The target is the restriction endonuclease type IV Mrr domain-containing protein from Wohlfahrtiimonas chitiniclastica.

Target sequence: MPSVNLFDVLALSNQATDKKLQEIILKLDECSSNELNYVACALLKALEYDSQIIDGVHDKGIDVIGFKDNHREVAVQCKAWNPKKATERINVKDVQAFKGCVLSSNYQYGLFITTHYFSDPALKEEDDRLMLIDRKALYSLLNRYFPSIMADCYYRETLKTLSTCPKCNSGNLLKLYAKSKRVYYHWCENCDERIFNFKNKAAE

Starting nanobody binder, numbered sequentially along the chain: EVQLVESGGGLVQAGGSLRLSCVASGITLSDNFMAWYRQPPGNERDWVATIDAIGTNYADSVKGRFTVSRDNAKNTLYLQMNSLEPEDTATYYCWDFFGEIWGQGTLVTVSS

All structures and binding effects described here are computed, and none has been measured.

The first variant changes the binder's aspartate 52 to serine, in CDR2, and predicted binding is weaker. Neither it nor the starting design can be placed reliably on the target, so contacts cannot explain the difference. The starting design remains the running best.

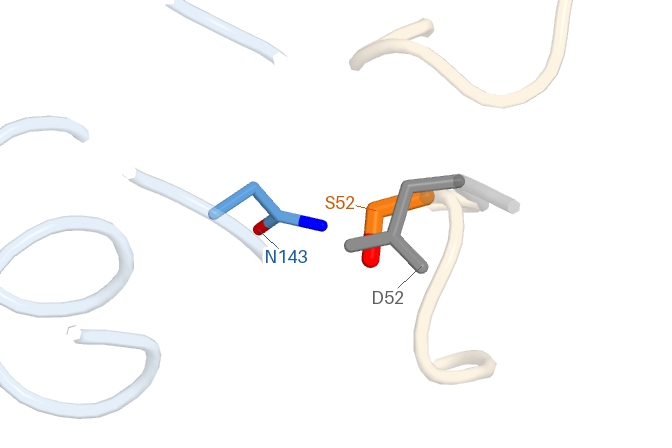
Aspartate 52 to serine near target Asn143, with the old binder laid onto the new pose; in close-ups the old side chain is gray, the new one orange and target residues blue. Each close-up shows one of several predicted models, with close polar atoms joined by dashes; a bond that most other predictions lack is treated as absent in the text.

Changing isoleucine 54 to tyrosine, also in CDR2, makes predicted binding stronger. The nanobody now settles into a defined pose, with Tyr54 resting against Ser140 in a target helix. The broad ring may offer that helix a better surface than the branched isoleucine does. This variant becomes the running best.

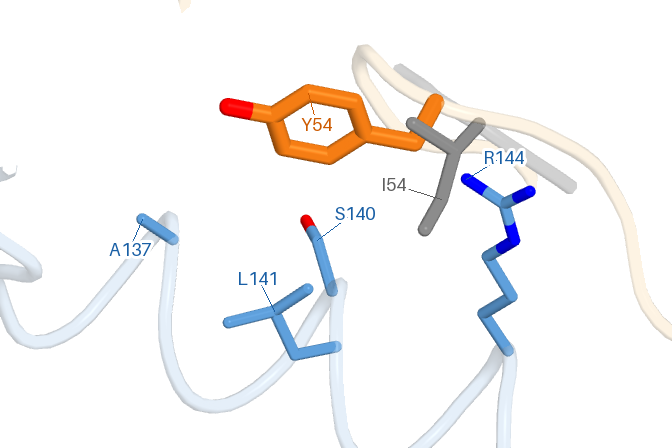
Isoleucine 54 to tyrosine, with target Ala137, Ser140, Leu141 and Arg144.

In CDR3, phenylalanine 97 to tyrosine is disfavored by the calculation. Phe97 lies against the target's Tyr139 and Tyr154, and with the edit the pose becomes uncertain. The only addition is a hydroxyl, which suggests that this aromatic site has little room for it or no partner to satisfy it. Phe97 stays.

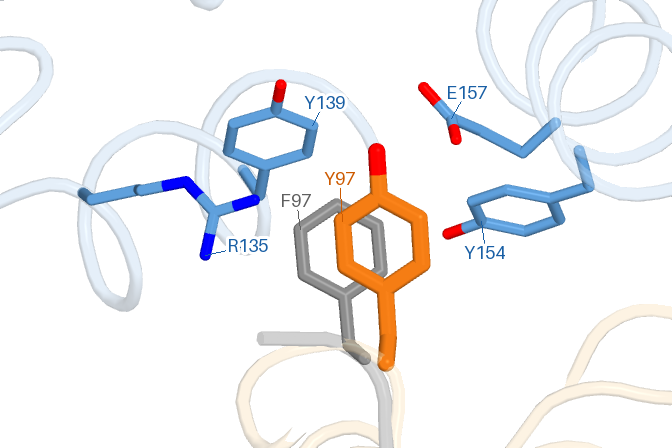
Phenylalanine 97 to tyrosine, with target Arg135, Tyr139, Tyr154 and Glu157.

The next variant combines aspartate 31 to tyrosine in CDR1 with threonine 50 to aspartate in CDR2, and predicted affinity falls sharply. In the running best, Asp31 has a backbone hydrogen bond with the target's Lys136, and Thr50 contacts the target's Tyr154. The variant has no dependable placement. Removing a negative charge near a lysine could hurt, as could putting one against a ring, but the two effects cannot be separated. Both edits are dropped.

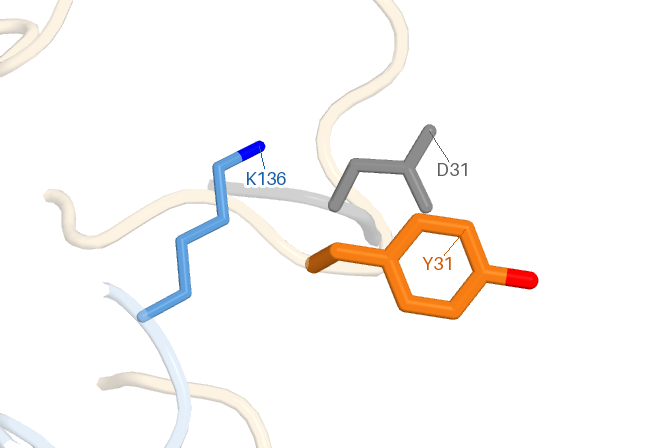
Aspartate 31 to tyrosine, with target Lys136 and the variant laid onto the earlier design's pose.

Aspartate 52 to serine, now paired with alanine 59 to leucine in CDR2, underperforms badly in silico. The binder's Asp52 touches and hydrogen-bonds to target Ser140, while its Ala59 has no lasting target contact. The edited nanobody no longer docks convincingly. Serine may be too short to keep that bond, though the leucine could also contribute, and neither is kept.

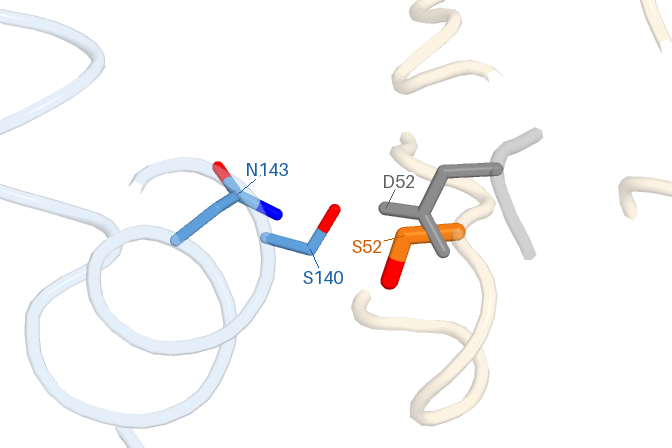
Aspartate 52 to serine, with target Ser140 and Asn143.

With phenylalanine 97 to tyrosine and phenylalanine 98 to glycine together, predicted binding is much weaker. Beside Phe97 and its tyrosine partners, the binder's Phe98 lies against target Arg135, Lys136 and Tyr139. The variant loses the defined pose. Its setback exceeds that of Tyr97 alone, suggesting an extra cost from removing the ring at 98 or loosening the loop with glycine. The running best is unchanged.

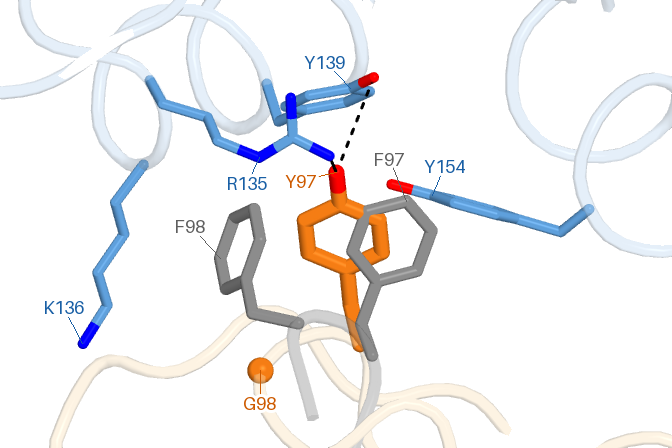
Phenylalanine 97 to tyrosine and phenylalanine 98 to glycine, with target Arg135, Lys136, Tyr139 and Tyr154.

On its own, phenylalanine 98 to glutamine is strongly disfavored by the calculation, and the placement again becomes unreliable. A phenyl ring can cover the hydrocarbon stems of the target's Arg135 and Lys136 while also meeting Tyr139. A flexible, polar glutamine is probably a poor substitute for that flat surface, so Phe98 is retained.

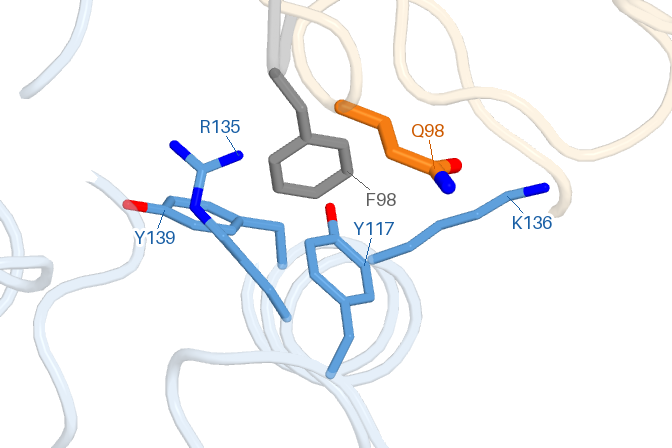
Phenylalanine 98 to glutamine, with target Tyr117, Arg135, Lys136 and Tyr139.

Predicted affinity falls when phenylalanine 33 is changed to arginine in CDR1. Phe33 sits against the target's Asn143 and Tyr154, whereas the arginine variant finds no clear pose. A long, charged side chain may be hard to accommodate between these neutral residues. The edit is discarded.

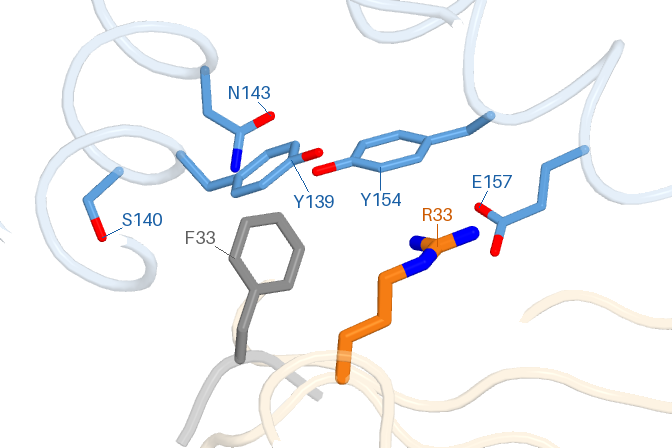
Phenylalanine 33 to arginine, with target Tyr139, Ser140, Asn143, Tyr154 and Glu157.

The variant with tyrosine 54 to glutamate underperforms in silico. It gives up the ring that rests on target Ser140, and the pose that arrived with that ring is no longer certain. A carboxylate seems unable to replace the contact, and Tyr54 stays.

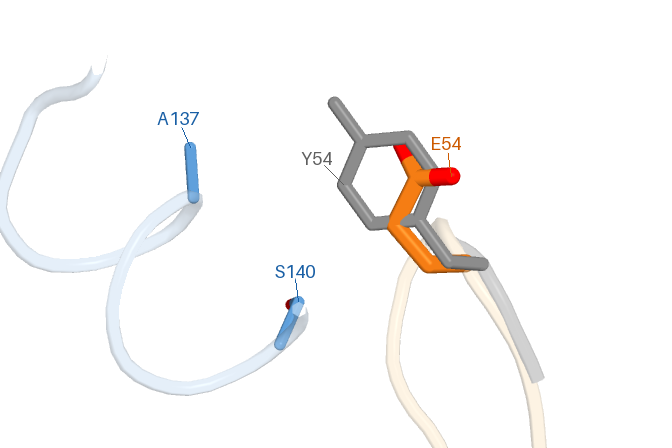
Tyrosine 54 to glutamate, with target Ala137 and Ser140 and the variant laid onto the earlier design's pose.

Changing phenylalanine 33 to leucine makes predicted binding much stronger. Where Phe33 meets target Asn143 and Tyr154, Leu33 meets only Tyr154, so added contact at this position does not explain the gain. Perhaps a smaller side chain that is still nonpolar lets its neighbors seat more comfortably. Leu33 joins Tyr54 in the new running best.

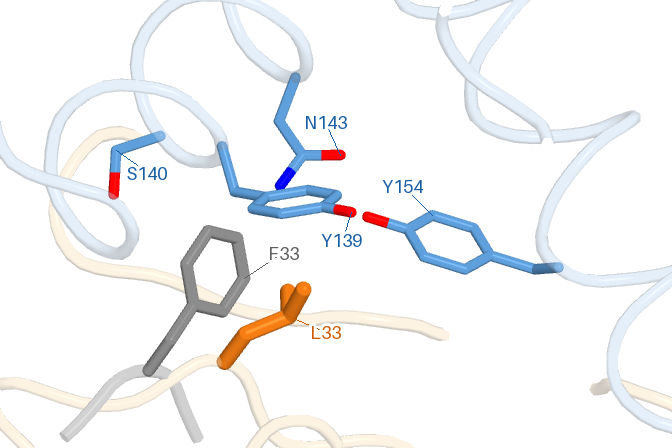
Phenylalanine 33 to leucine, with target Tyr139, Ser140, Asn143 and Tyr154.

For phenylalanine 97 to leucine, predicted affinity falls steeply. The ring against the target's Tyr139 and Tyr154 is gone, and the complex is poorly defined. Since tyrosine also does worse here, the site appears to want something flat, aromatic and free of polar groups. Phe97 is kept.

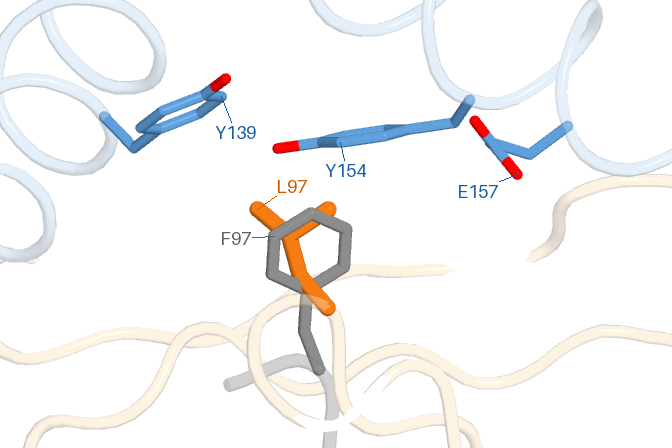
Phenylalanine 97 to leucine, with target Tyr139, Tyr154 and Glu157.

Glycine 55 to alanine, in CDR2, leaves predicted binding about the same. Neither residue holds a steady contact with the target. Nearby, the binder's Asn57 loses its hydrogen bond to the backbone of target Pro147, with no evident net cost. The running best keeps Gly55.

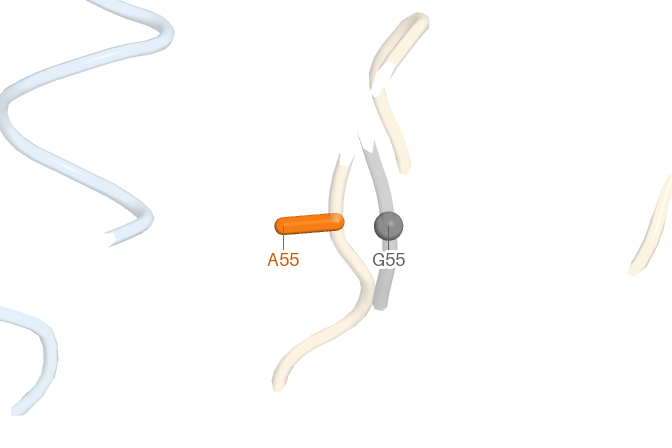
Glycine 55 to alanine, with no target residue close enough to be drawn.

Aspartate 52 to glycine together with alanine 59 to isoleucine outperforms the running best in silico. Asp52, which by this stage hydrogen-bonds to target Asn143, gives way to a glycine that only grazes Ser140 and Asn143. Ala59 brushes target Tyr155 and Tyr184, while Ile59 has no persistent partner.

The pose also shifts. The binder's Leu33, Tyr37 and Tyr54 gain contacts with target Asn143, Tyr154 and Leu141, respectively. Meanwhile, binder Asn32 loses a hydrogen bond to target Lys136, and binder Asp60 leaves target Lys179. The benefit plausibly comes from this reseating, but neither edit can be credited alone. Both are carried forward.

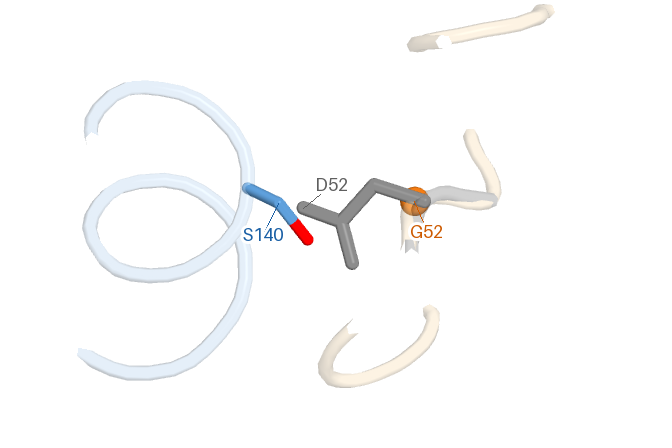
Aspartate 52 to glycine, with target Ser140 and the old binder laid onto the new pose.

Predicted affinity is essentially unchanged by alanine 53 to proline, in CDR2. Ala53 has a backbone hydrogen bond with target Ser140, and proline, which lacks an amide hydrogen, simply leans against that residue. The binder's Leu33 picks up target Tyr139 and Ser140, and its Glu100 forms a salt bridge with target Lys160. These gains may just offset the lost bond, and Ala53 stays.

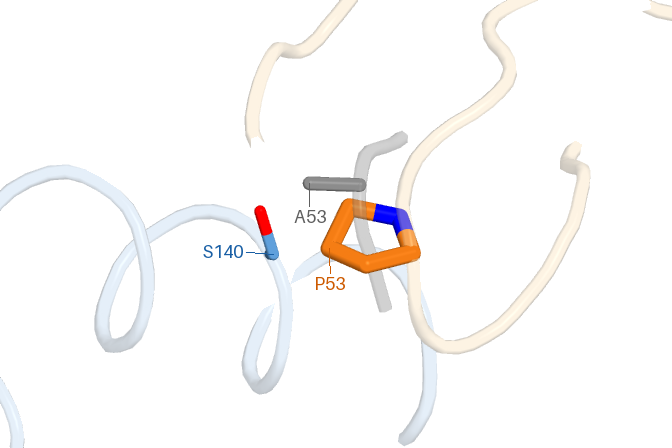
Alanine 53 to proline, with target Ser140.

Tyrosine 54 to aspartate is disfavored by the calculation. Tyr54 now spreads across the target's Ala137, Ser140 and Leu141 and has a backbone hydrogen bond with Ser140. Asp54 makes only glancing contact with Ser140, Leu141 and Arg144. As with glutamate, an acid seems a poor exchange for the ring, even with an arginine nearby. The edit is not kept.

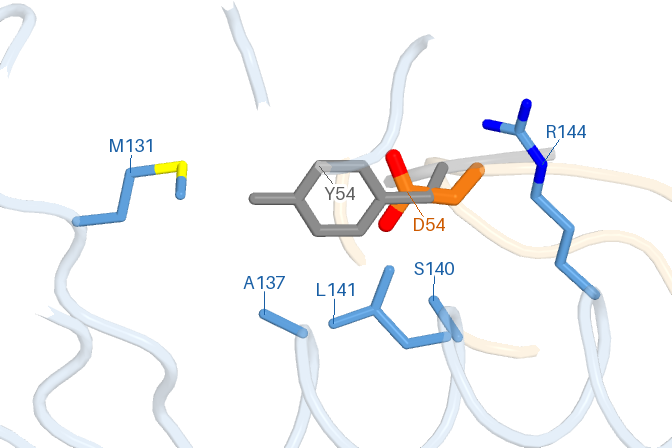
Tyrosine 54 to aspartate, with target Met131, Ala137, Ser140, Leu141 and Arg144.

When leucine 33 to glutamate is combined with threonine 50 to glutamine, predicted binding is far weaker. Leu33 lies against target Asn143 and Thr50 against target Tyr154, and the variant cannot be positioned with any assurance. The result fits the earlier trouble with a charge at 33, although the longer side chain at 50 may be responsible too. Both edits are dropped.

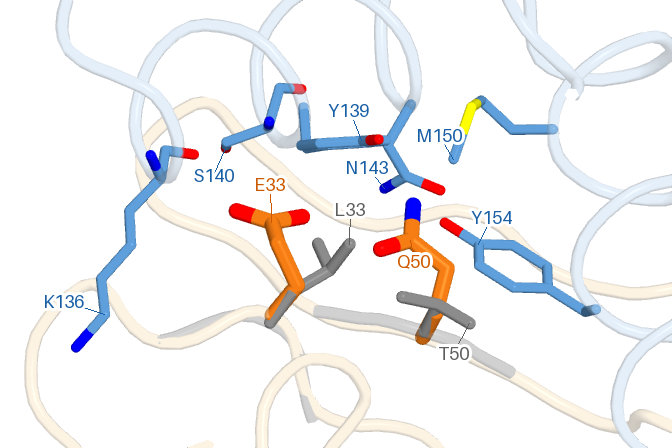
Leucine 33 to glutamate and threonine 50 to glutamine, with target Lys136, Tyr139, Ser140, Asn143, Met150 and Tyr154 and the variant laid onto the earlier design's pose.

The best design overall carries phenylalanine 33 to leucine, aspartate 52 to glycine, isoleucine 54 to tyrosine and alanine 59 to isoleucine. Its modelled interface is well defined, and its predicted binding is much stronger than that of the start.

Final sequence: EVQLVESGGGLVQAGGSLRLSCVASGITLSDNLMAWYRQPPGNERDWVATIGAYGTNYIDSVKGRFTVSRDNAKNTLYLQMNSLEPEDTATYYCWDFFGEIWGQGTLVTVSS

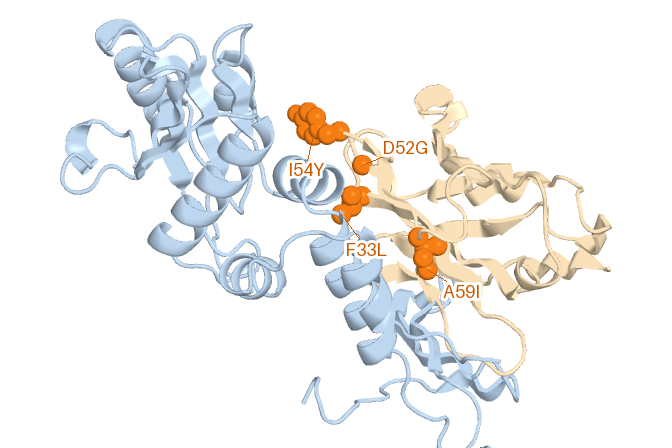
The whole final complex, with the target pale blue, the binder pale orange and the side chains that differ from the start as orange spheres.

The predictions favor a binder that covers the target's helical surface around Tyr139, Ser140 and Tyr154 with aromatic and nonpolar side chains. They prefer phenylalanine at binder position 97 against Tyr139 and Tyr154, and at 98 against Arg135, Lys136 and Tyr139. They also favor tyrosine at 54 over Ala137, Ser140 and Leu141, and a compact leucine at 33 beside Asn143. Gly52 and Ile59 are supported only as a pair.

The remaining contacts are not tested by single edits. The binder's Thr50 and framework residues Tyr37 and Trp47 gather around target Tyr154, and its Trp95 meets target Glu157. Binder Asn57 hydrogen-bonds to target Asn143 and the Pro147 backbone, while binder Asp31 and Glu100 form salt bridges with target Lys136 and Lys84, respectively.

The calculations argue against charged residues at binder position 33, acids at 54, serine at 52, tyrosine or leucine at 97, and loss of the ring at 98. Replacing Thr50 also fares poorly, though only in combination with other edits.